A binder for this site on HypA, a hydrogenase maturation nickel metallochaperone from a Euryarchaeota archaeon, faces a mixed chemical problem. Valines and methionines lie among charged and polar side chains on helices and loops, and covering the nonpolar groups risks stripping water from their polar neighbors.

The target sequence is: MYKIATEEMAVVAIRNVFAKHRTIASQRLLKSLVDKEMEEGGEPYKIAEKRLRFLTLDNGIATVLIEYRESETKRAISMCPVCGARLKRARNMTVFGGTVTLGYNCPSCGYNTGARRRVPVKYTFIRRK

The starting design, a helical minibinder of 68 residues, is: SEEMAANKILLKIFKGKEKRSIKSVLKDVVKKYRDELKDKEIREIIKELLGKYSLKDMKEFEEAIKNL

Predicted complex (target, then binder):
Amino acid sequence: MYKIATEEMAVVAIRNVFAKHRTIASQRLLKSLVDKEMEEGGEPYKIAEKRLRFLTLDNGIATVLIEYRESETKRAISMCPVCGARLKRARNMTVFGGTVTLGYNCPSCGYNTGARRRVPVKYTFIRRK
Amino acid sequence: SEEMAANKILLKIFKGKEKRSIKSVLKDVVKKYRDELKDKEIREIIKELLGKYSLKDMKEFEEAIKNL
């Protein structure tokens, strides 16, 4: 049986993982290492990959290199799929006085997309210090 | 490293708090990690992270280590 990690426990475990590893080339590997860190000497704790990514980036422990695939979807988005921060919309004026959306970018983690959505498919985490 | 030692101690503290009072947890932590806790850098890292999540716990830590 596994317990859900608290934020403070997870953050400490993430910090310890990055004290041992400068670069972690996948979200799956990062989760494996962090879960193992939290299981030492006690009851097993787990954290979902999405929450783990958000905590790692929001607490400034690592930066991320994002690999994308293209999608045909053009729907508007407001929240960054990588880190959860609010996206900024890039616009241009039309000749008729309206605006057109050129894309979206995340000022926090660097996720970037054009009018068609780019879907993150791989994360490489790099220790900030 | 000092960061790794501090993180190991912090994890013990945060896991211990799930079932025990902060005072009880810190008593055991100070006994087990006395030598590490003599290192000023280790103490400062622990205080910073404890204080981020609980000022009360940070103050309890300061009290527990004041005679090291």
């Amino acid at each position: 049986m596994y317990k859900i990690a608290t934020e403070e426990m997870a953050v400490v475990a993430i910090r310890n993982v990055f004290a041992k590893h400068r670069t972690i080339a996948s979200q799956r590997l990062l989760k494996s290492l962090v879960d193992k860190e939290m299981e030492e000497g006690g009851e097993p704790y787990k954290i979902a990959e999405k929450r783990l990514r958000f905590l790692t980036l929001d607490n400034g422990i690592a930066t991320v290199l994002i690999e994308y695939r293209e999608s045909e979807t053009k729907r508007a988005i407001s929240m960054c799929p990588v880190c959860g921060a609010r996206l900024k919309r890039a616009r241009n004026m039309t000749v008729f006085g309206g605006t057109v959306t050129l894309g979206y970018n995340c000022p926090s983690c660097g996720y970037n997309t054009g009018a068609r959505r780019r879907v993150p498919v791989k994360y490489t985490f790099i220790r900030r210090k | 490293s000092e960061e790794m030692a501090a993180n190991k101690i912090l994890l013990k503290i945060f896991k211990g708090k799930e079932k025990r009072s902060i005072k009880s947890v810190l008593k055991d932590v100070v006994k087990k990690y006395r030598d590490e806790l003599k290192d000023k850098e280790i103490r400062e890292i622990i205080k910073e992270l404890l204080g981020k999540y609980s000022l009360k716990d940070m103050k309890e830590f300061e009290e527990a280590i004041k005679n090291l």

All structures and outcomes here are computed predictions, and none has been confirmed by experiment. Each variant is compared with the parent sequence, meaning the best design up to that point.

At the start, binder helix 1 runs along the target helix that spans Glu8 to Lys20 and also reaches the region from Met38 to Tyr45. Binder helix 3 meets target Glu7, Glu8, Arg15 and Asn59.

If Glu3Tyr is tested, it should come out far behind the parent sequence. Binder Glu3, near the beginning of helix 1, forms a salt bridge with target Arg15. With tyrosine, the binder has no reliable placement on the target. Losing the charge pair or adding a bulky ring could be responsible.

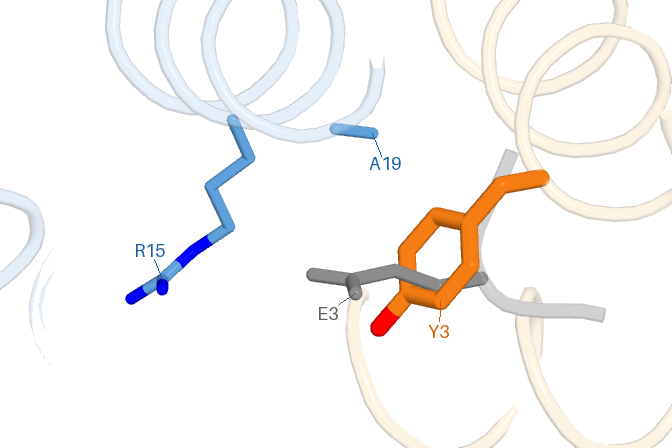
Glu3Tyr is shown near target Arg15 and Ala19, with the old side chain gray, the new one orange and target residues blue. In every panel, a dashed line is a polar contact in that particular model; some don't hold up in repeat predictions, and the text doesn't count them.

When Asn7Ser is modeled, the complex with the target is strongly destabilized. Binder Asn7 in helix 1 rests against target Asn16, whereas the variant finds no convincing arrangement. Serine is also polar, so the likely loss is the reach or shape of the amide.

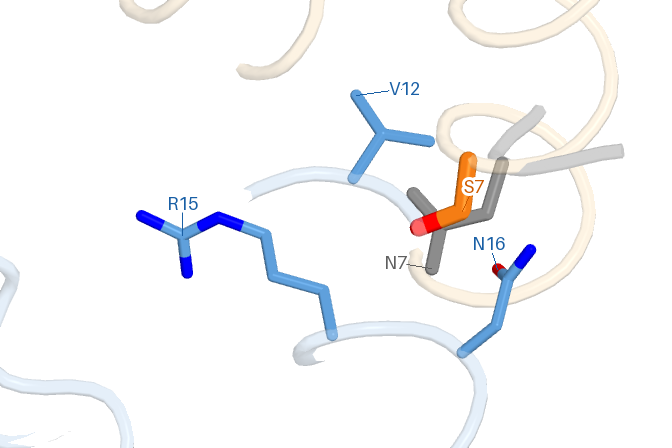
Asn7Ser is shown with target Val12, Arg15 and Asn16.

The Lys19Asn mutation seems to hurt predicted binding. Binder Lys19, late in helix 1, sits near the like charge of target Lys3 but forms a salt bridge with target Glu43. Asparagine only grazes Lys3. Relief from repulsion apparently does not repay the lost attraction.

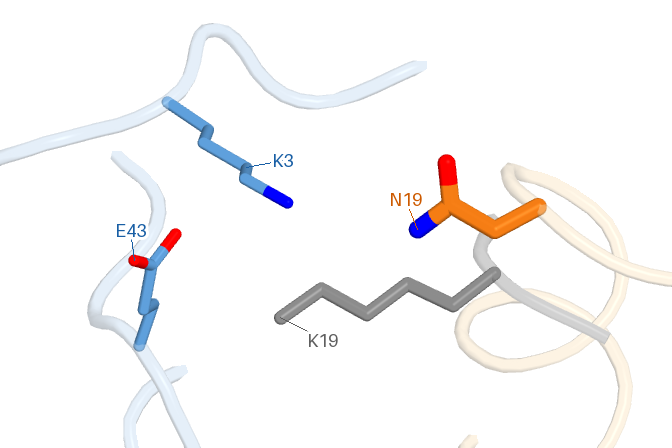
Lys19Asn is shown with target Lys3 and Glu43.

If Phe14Tyr+Asp39Ser is tested, it should come out ahead of the parent sequence. Binder Phe14 in helix 1 lies against target Glu8 and Val12, and tyrosine keeps these contacts while adding Met9. Binder position 39 is in a loop and makes no lasting target contact with either side chain. Broader ring packing is the plausible explanation, although neither mutation is tried alone. Both are carried forward.

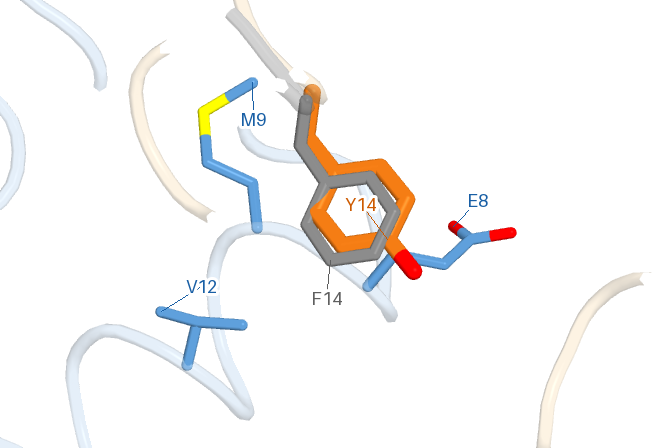
Phe14Tyr is shown with target Glu8, Met9 and Val12.

When Leu49His is modeled, the complex is stabilized. Binder Leu49 in helix 3 leans on target Arg15. Histidine instead lies against target Val11 and Val12 and hydrogen-bonds to the backbone of Glu8. Its flat, polar ring probably suits a spot offering both nonpolar surface and a backbone partner.

Helix 1 responds too. Binder Leu11 gains contact with target Val12, and binder Glu18 gains a salt bridge to target Lys3 and a hydrogen bond to Tyr45, while binder Lys15 leaves target Met9. His49 joins the parent sequence.

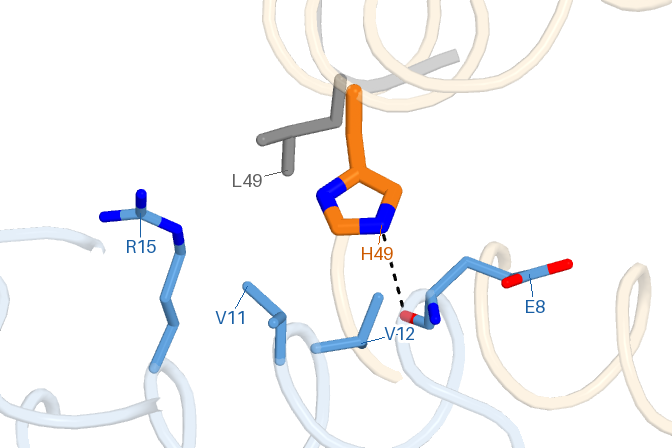
Leu49His is shown with target Glu8, Val11, Val12 and Arg15.

The Leu11Pro+Glu18Met pair seems to hurt the predicted complex badly. In the parent sequence, binder Leu11 covers target Val12 and binder Glu18 engages target Lys3 and Tyr45, but the variant cannot be placed with confidence. Proline tends to break helices and methionine cannot form a salt bridge, so either could contribute.

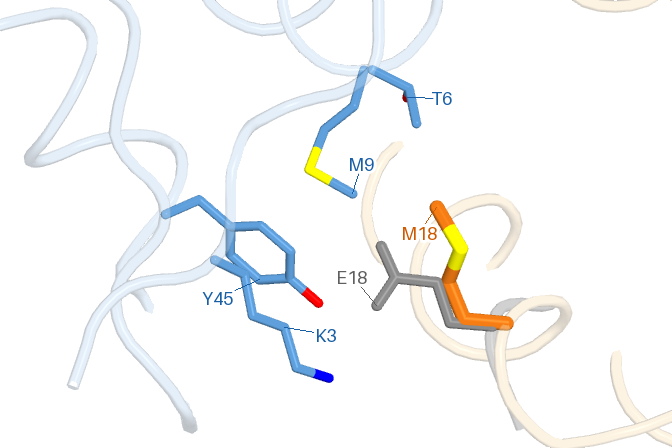
Glu18Met is shown with target Lys3, Thr6, Met9 and Tyr45, with the variant laid onto the pose of the parent sequence.

If Glu3Lys+Leu11Phe is tested, it should fall far behind the parent sequence. Binder Glu3 by now only brushes target Arg15 and Ala19, and lysine there only brushes target Lys129. At binder position 11, phenylalanine trades target Val12 for Met9 and Met38.

Elsewhere, binder Tyr14 loses target Val12, binder Lys15 loses its hydrogen bond to the target Met38 backbone, and binder Glu18 approaches the like charge of target Glu43. The larger ring, the charge reversal or both may push helix 1 out of place.

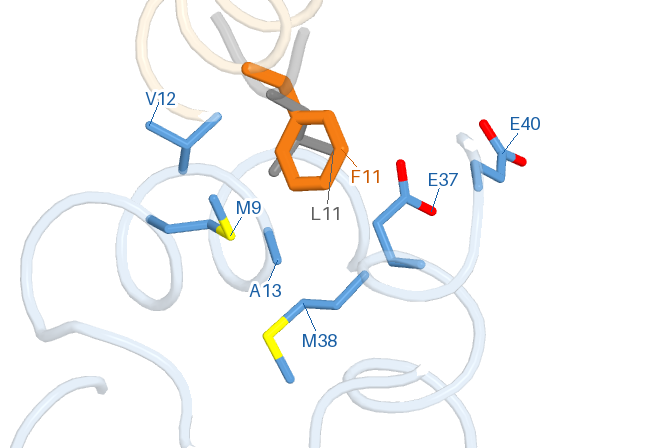
Leu11Phe is shown with target Met9, Val12, Ala13, Glu37, Met38 and Glu40.

When Asn7Ser+Tyr53Asn is modeled, the complex is greatly destabilized. Binder Asn7 now touches target Val12 and Asn16 and hydrogen-bonds to the latter. Binder Tyr53 in helix 3 lies against target Glu7 and Glu8 and hydrogen-bonds to Glu7. Shortening both leaves no dependable pose. Since Asn7Ser alone is very damaging in the starting design, this variant says little about Tyr53.

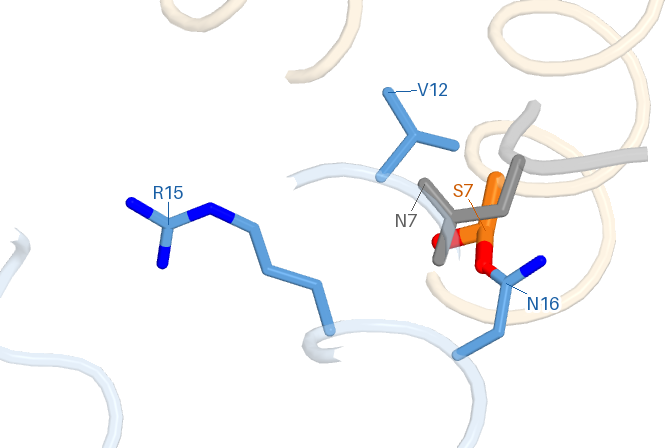
Asn7Ser is shown beside target Val12, Arg15 and Asn16.

The Leu10Tyr mutation seems to hurt predicted binding severely. Binder Leu10 in helix 1 meets target Val12, a match of aliphatic side chains. Tyrosine yields no trustworthy structure of the complex, so its contacts cannot be read, but its long ring and hydroxyl may fit this nonpolar spot poorly.

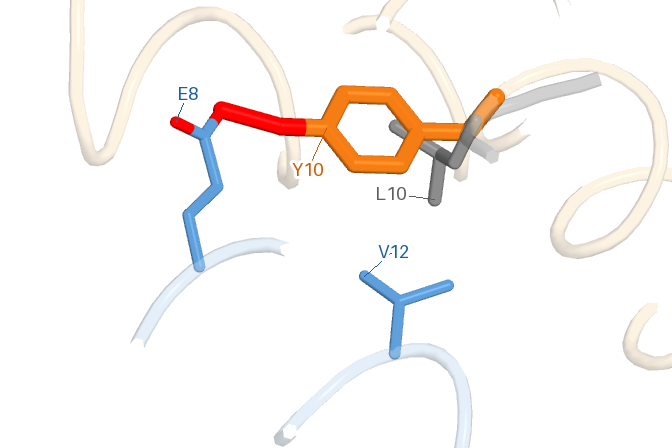
Leu10Tyr is shown with target Glu8 and Val12.

If Glu2Asp+Asn7Glu is tested, it should trail the parent sequence by a wide margin. Binder Glu2 in helix 1 has no persistent target contact, while binder Asn7 engages target Val12 and Asn16. The variant's placement is uncertain. Position 7 is the likelier cause, though not an isolated one, because glutamate is longer, charged and lacks the amide's hydrogen-bond donor.

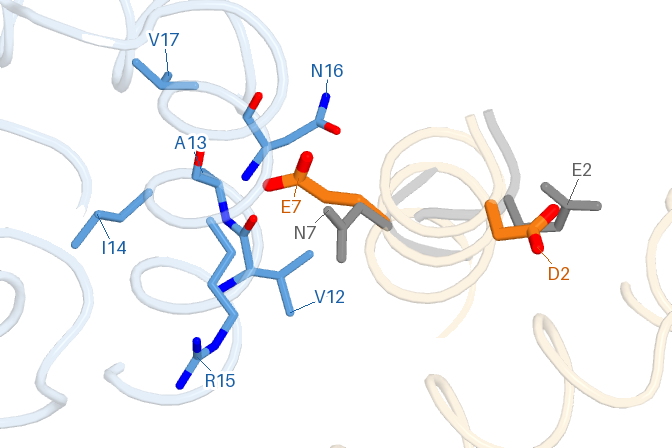
Glu2Asp+Asn7Glu is laid onto the pose of the parent sequence, with target Val12 through Val17 drawn.

When Lys15Ala+Glu36Ala is modeled, the complex is destabilized. Binder Lys15 hydrogen-bonds to the backbone of target Met38 and Glu40 and rests on Tyr45. Alanine only skims target Met9, Gly41 and Tyr45. Binder position 36, in helix 2, has no stable contact before or after.

Binder Lys19 also regains its salt bridge with target Glu43, while binder Glu18 loses its own with target Lys3. Lysine's amine suits backbone carbonyls, so its removal probably matters most, but the two mutations are not separated.

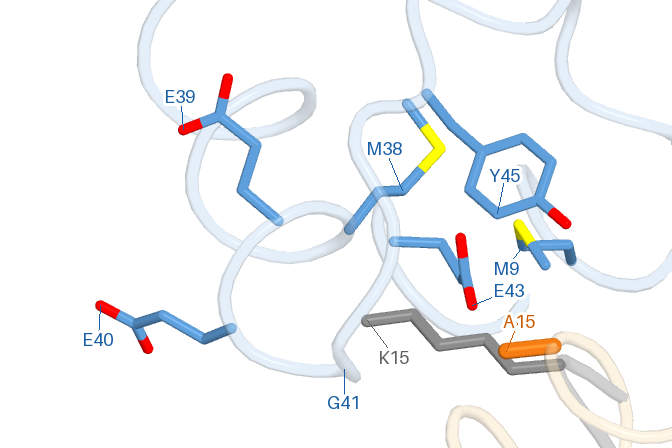
Lys15Ala is shown with target Met9, Met38 through Gly41, Glu43 and Tyr45.

The Lys8Arg+Leu10Arg pair seems to do great harm to predicted binding. Binder Lys8 in helix 1 scarcely reaches target Glu40, and binder Leu10 sits on target Val12. With both arginines, no credible pose emerges. The first mutation preserves charge, so suspicion falls mainly on the second, which would put a charge against valine.

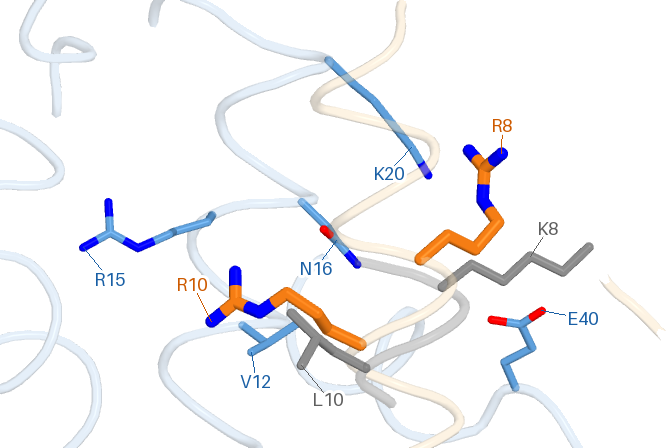
Lys8Arg+Leu10Arg is shown with target Val12, Arg15, Asn16, Lys20 and Glu40.

If Glu18His+Lys19Met is tested, it should come out behind the parent sequence. Binder His18 touches and hydrogen-bonds to target Lys3, but lacks glutamate's salt bridge there and its contacts with target Tyr45. Binder Met19 removes the repulsion with Lys3 and makes no lasting contact. Binder Asn7 also loses its hydrogen bond to target Asn16. The lost polar interactions appear to outweigh any relief.

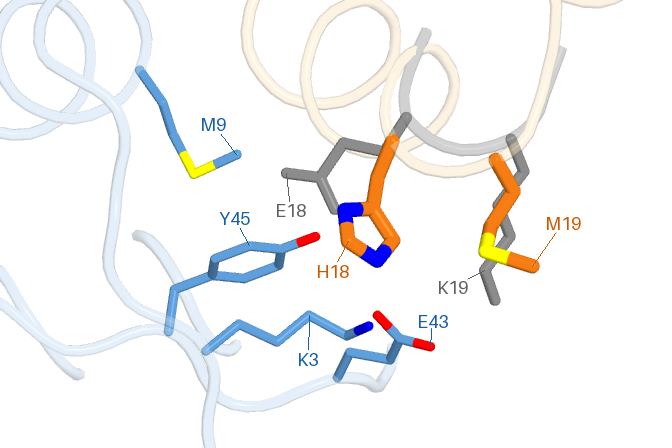
Glu18His+Lys19Met is shown with target Lys3, Met9, Glu43 and Tyr45.

When Leu10Asn is modeled, the complex is sharply destabilized. Asparagine still touches target Val12, as leucine does, but binder Leu11 shifts from target Val12 to Met9. A contact can persist while becoming less favorable: an amide against valine likely gives up water without gaining a hydrogen bond. Together with the tyrosine and arginine variants, this suggests a preference for an aliphatic side chain.

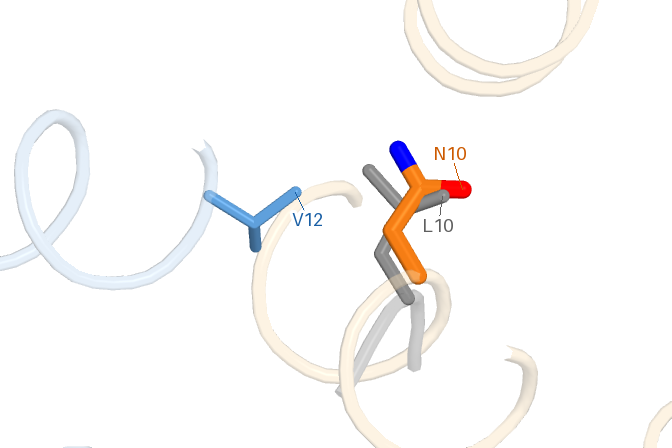
Leu10Asn is shown with target Val12.

The Tyr14Glu mutation seems to hurt predicted binding greatly. The ring of binder Tyr14 spans target Glu8, Met9 and Val12, and with glutamate the binder has no well-defined position. Lost ring packing and a negative charge beside target Glu8 are both reasonable explanations, since neutral, aromatic phenylalanine also supports a complex.

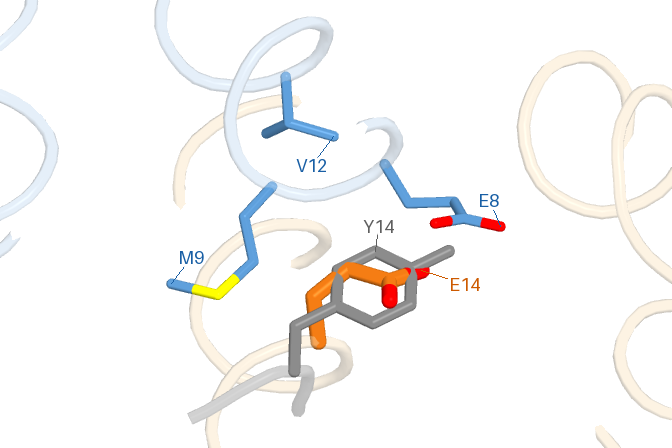
Tyr14Glu is shown with target Glu8, Met9 and Val12.

If His49Arg is tested, it should come out far behind the parent sequence. Arginine gives up histidine's contacts with target Val11, Val12 and the Glu8 backbone, and lies against the like-charged target Arg15. Binder Leu11 loses target Val12, and binder Glu18 loses its salt bridge to target Lys3 and hydrogen bond to Tyr45, although binder Lys19 pairs again with target Glu43. The gains that accompany Leu49His are thus reversed, and repulsion probably adds to the cost.

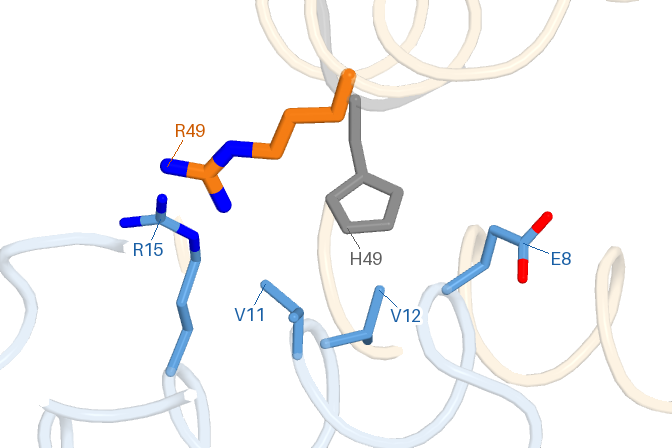
His49Arg is shown with target Glu8, Val11, Val12 and Arg15.

The best design overall carries Phe14Tyr+Asp39Ser+Leu49His. It is predicted to bind far better than the starting design, and its interface is modeled with confidence.

Its sequence is: SEEMAANKILLKIYKGKEKRSIKSVLKDVVKKYRDELKSKEIREIIKEHLGKYSLKDMKEFEEAIKNL

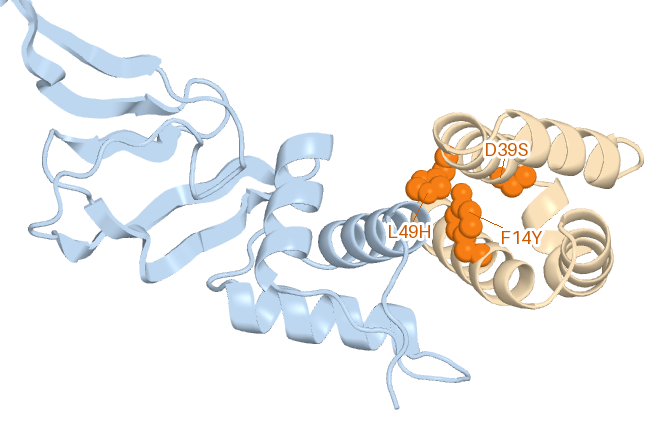
The whole final complex is shown with the target pale blue, the binder pale orange and the side chains that differ from the start as orange spheres.

The predictions favor a binder that surrounds target Val12 with uncharged side chains: leucines at positions 10 and 11, an aromatic ring at 14, with tyrosine in the best design, and histidine at 49, which also reaches the target Glu8 backbone. Around this center they favor matched polar groups, with binder Asn7 at target Asn16, binder Lys15 at the backbone of target Met38 and Glu40, and binder Glu18 at target Lys3 and Tyr45. Support for positions 11, 15 and 18 comes only from paired mutations. Binder Met4, Lys52 and Tyr53 also make contacts, but their individual worth is untested.

The predictions argue against tyrosine or other polar and charged groups at binder position 10, an acid at 14, arginine at 49, a shorter or acidic side chain at 7, and probably proline or a large ring at 11. They also favor keeping binder Glu3 and Lys19, because every variant replacing either falls behind, even though their final contacts do not explain why.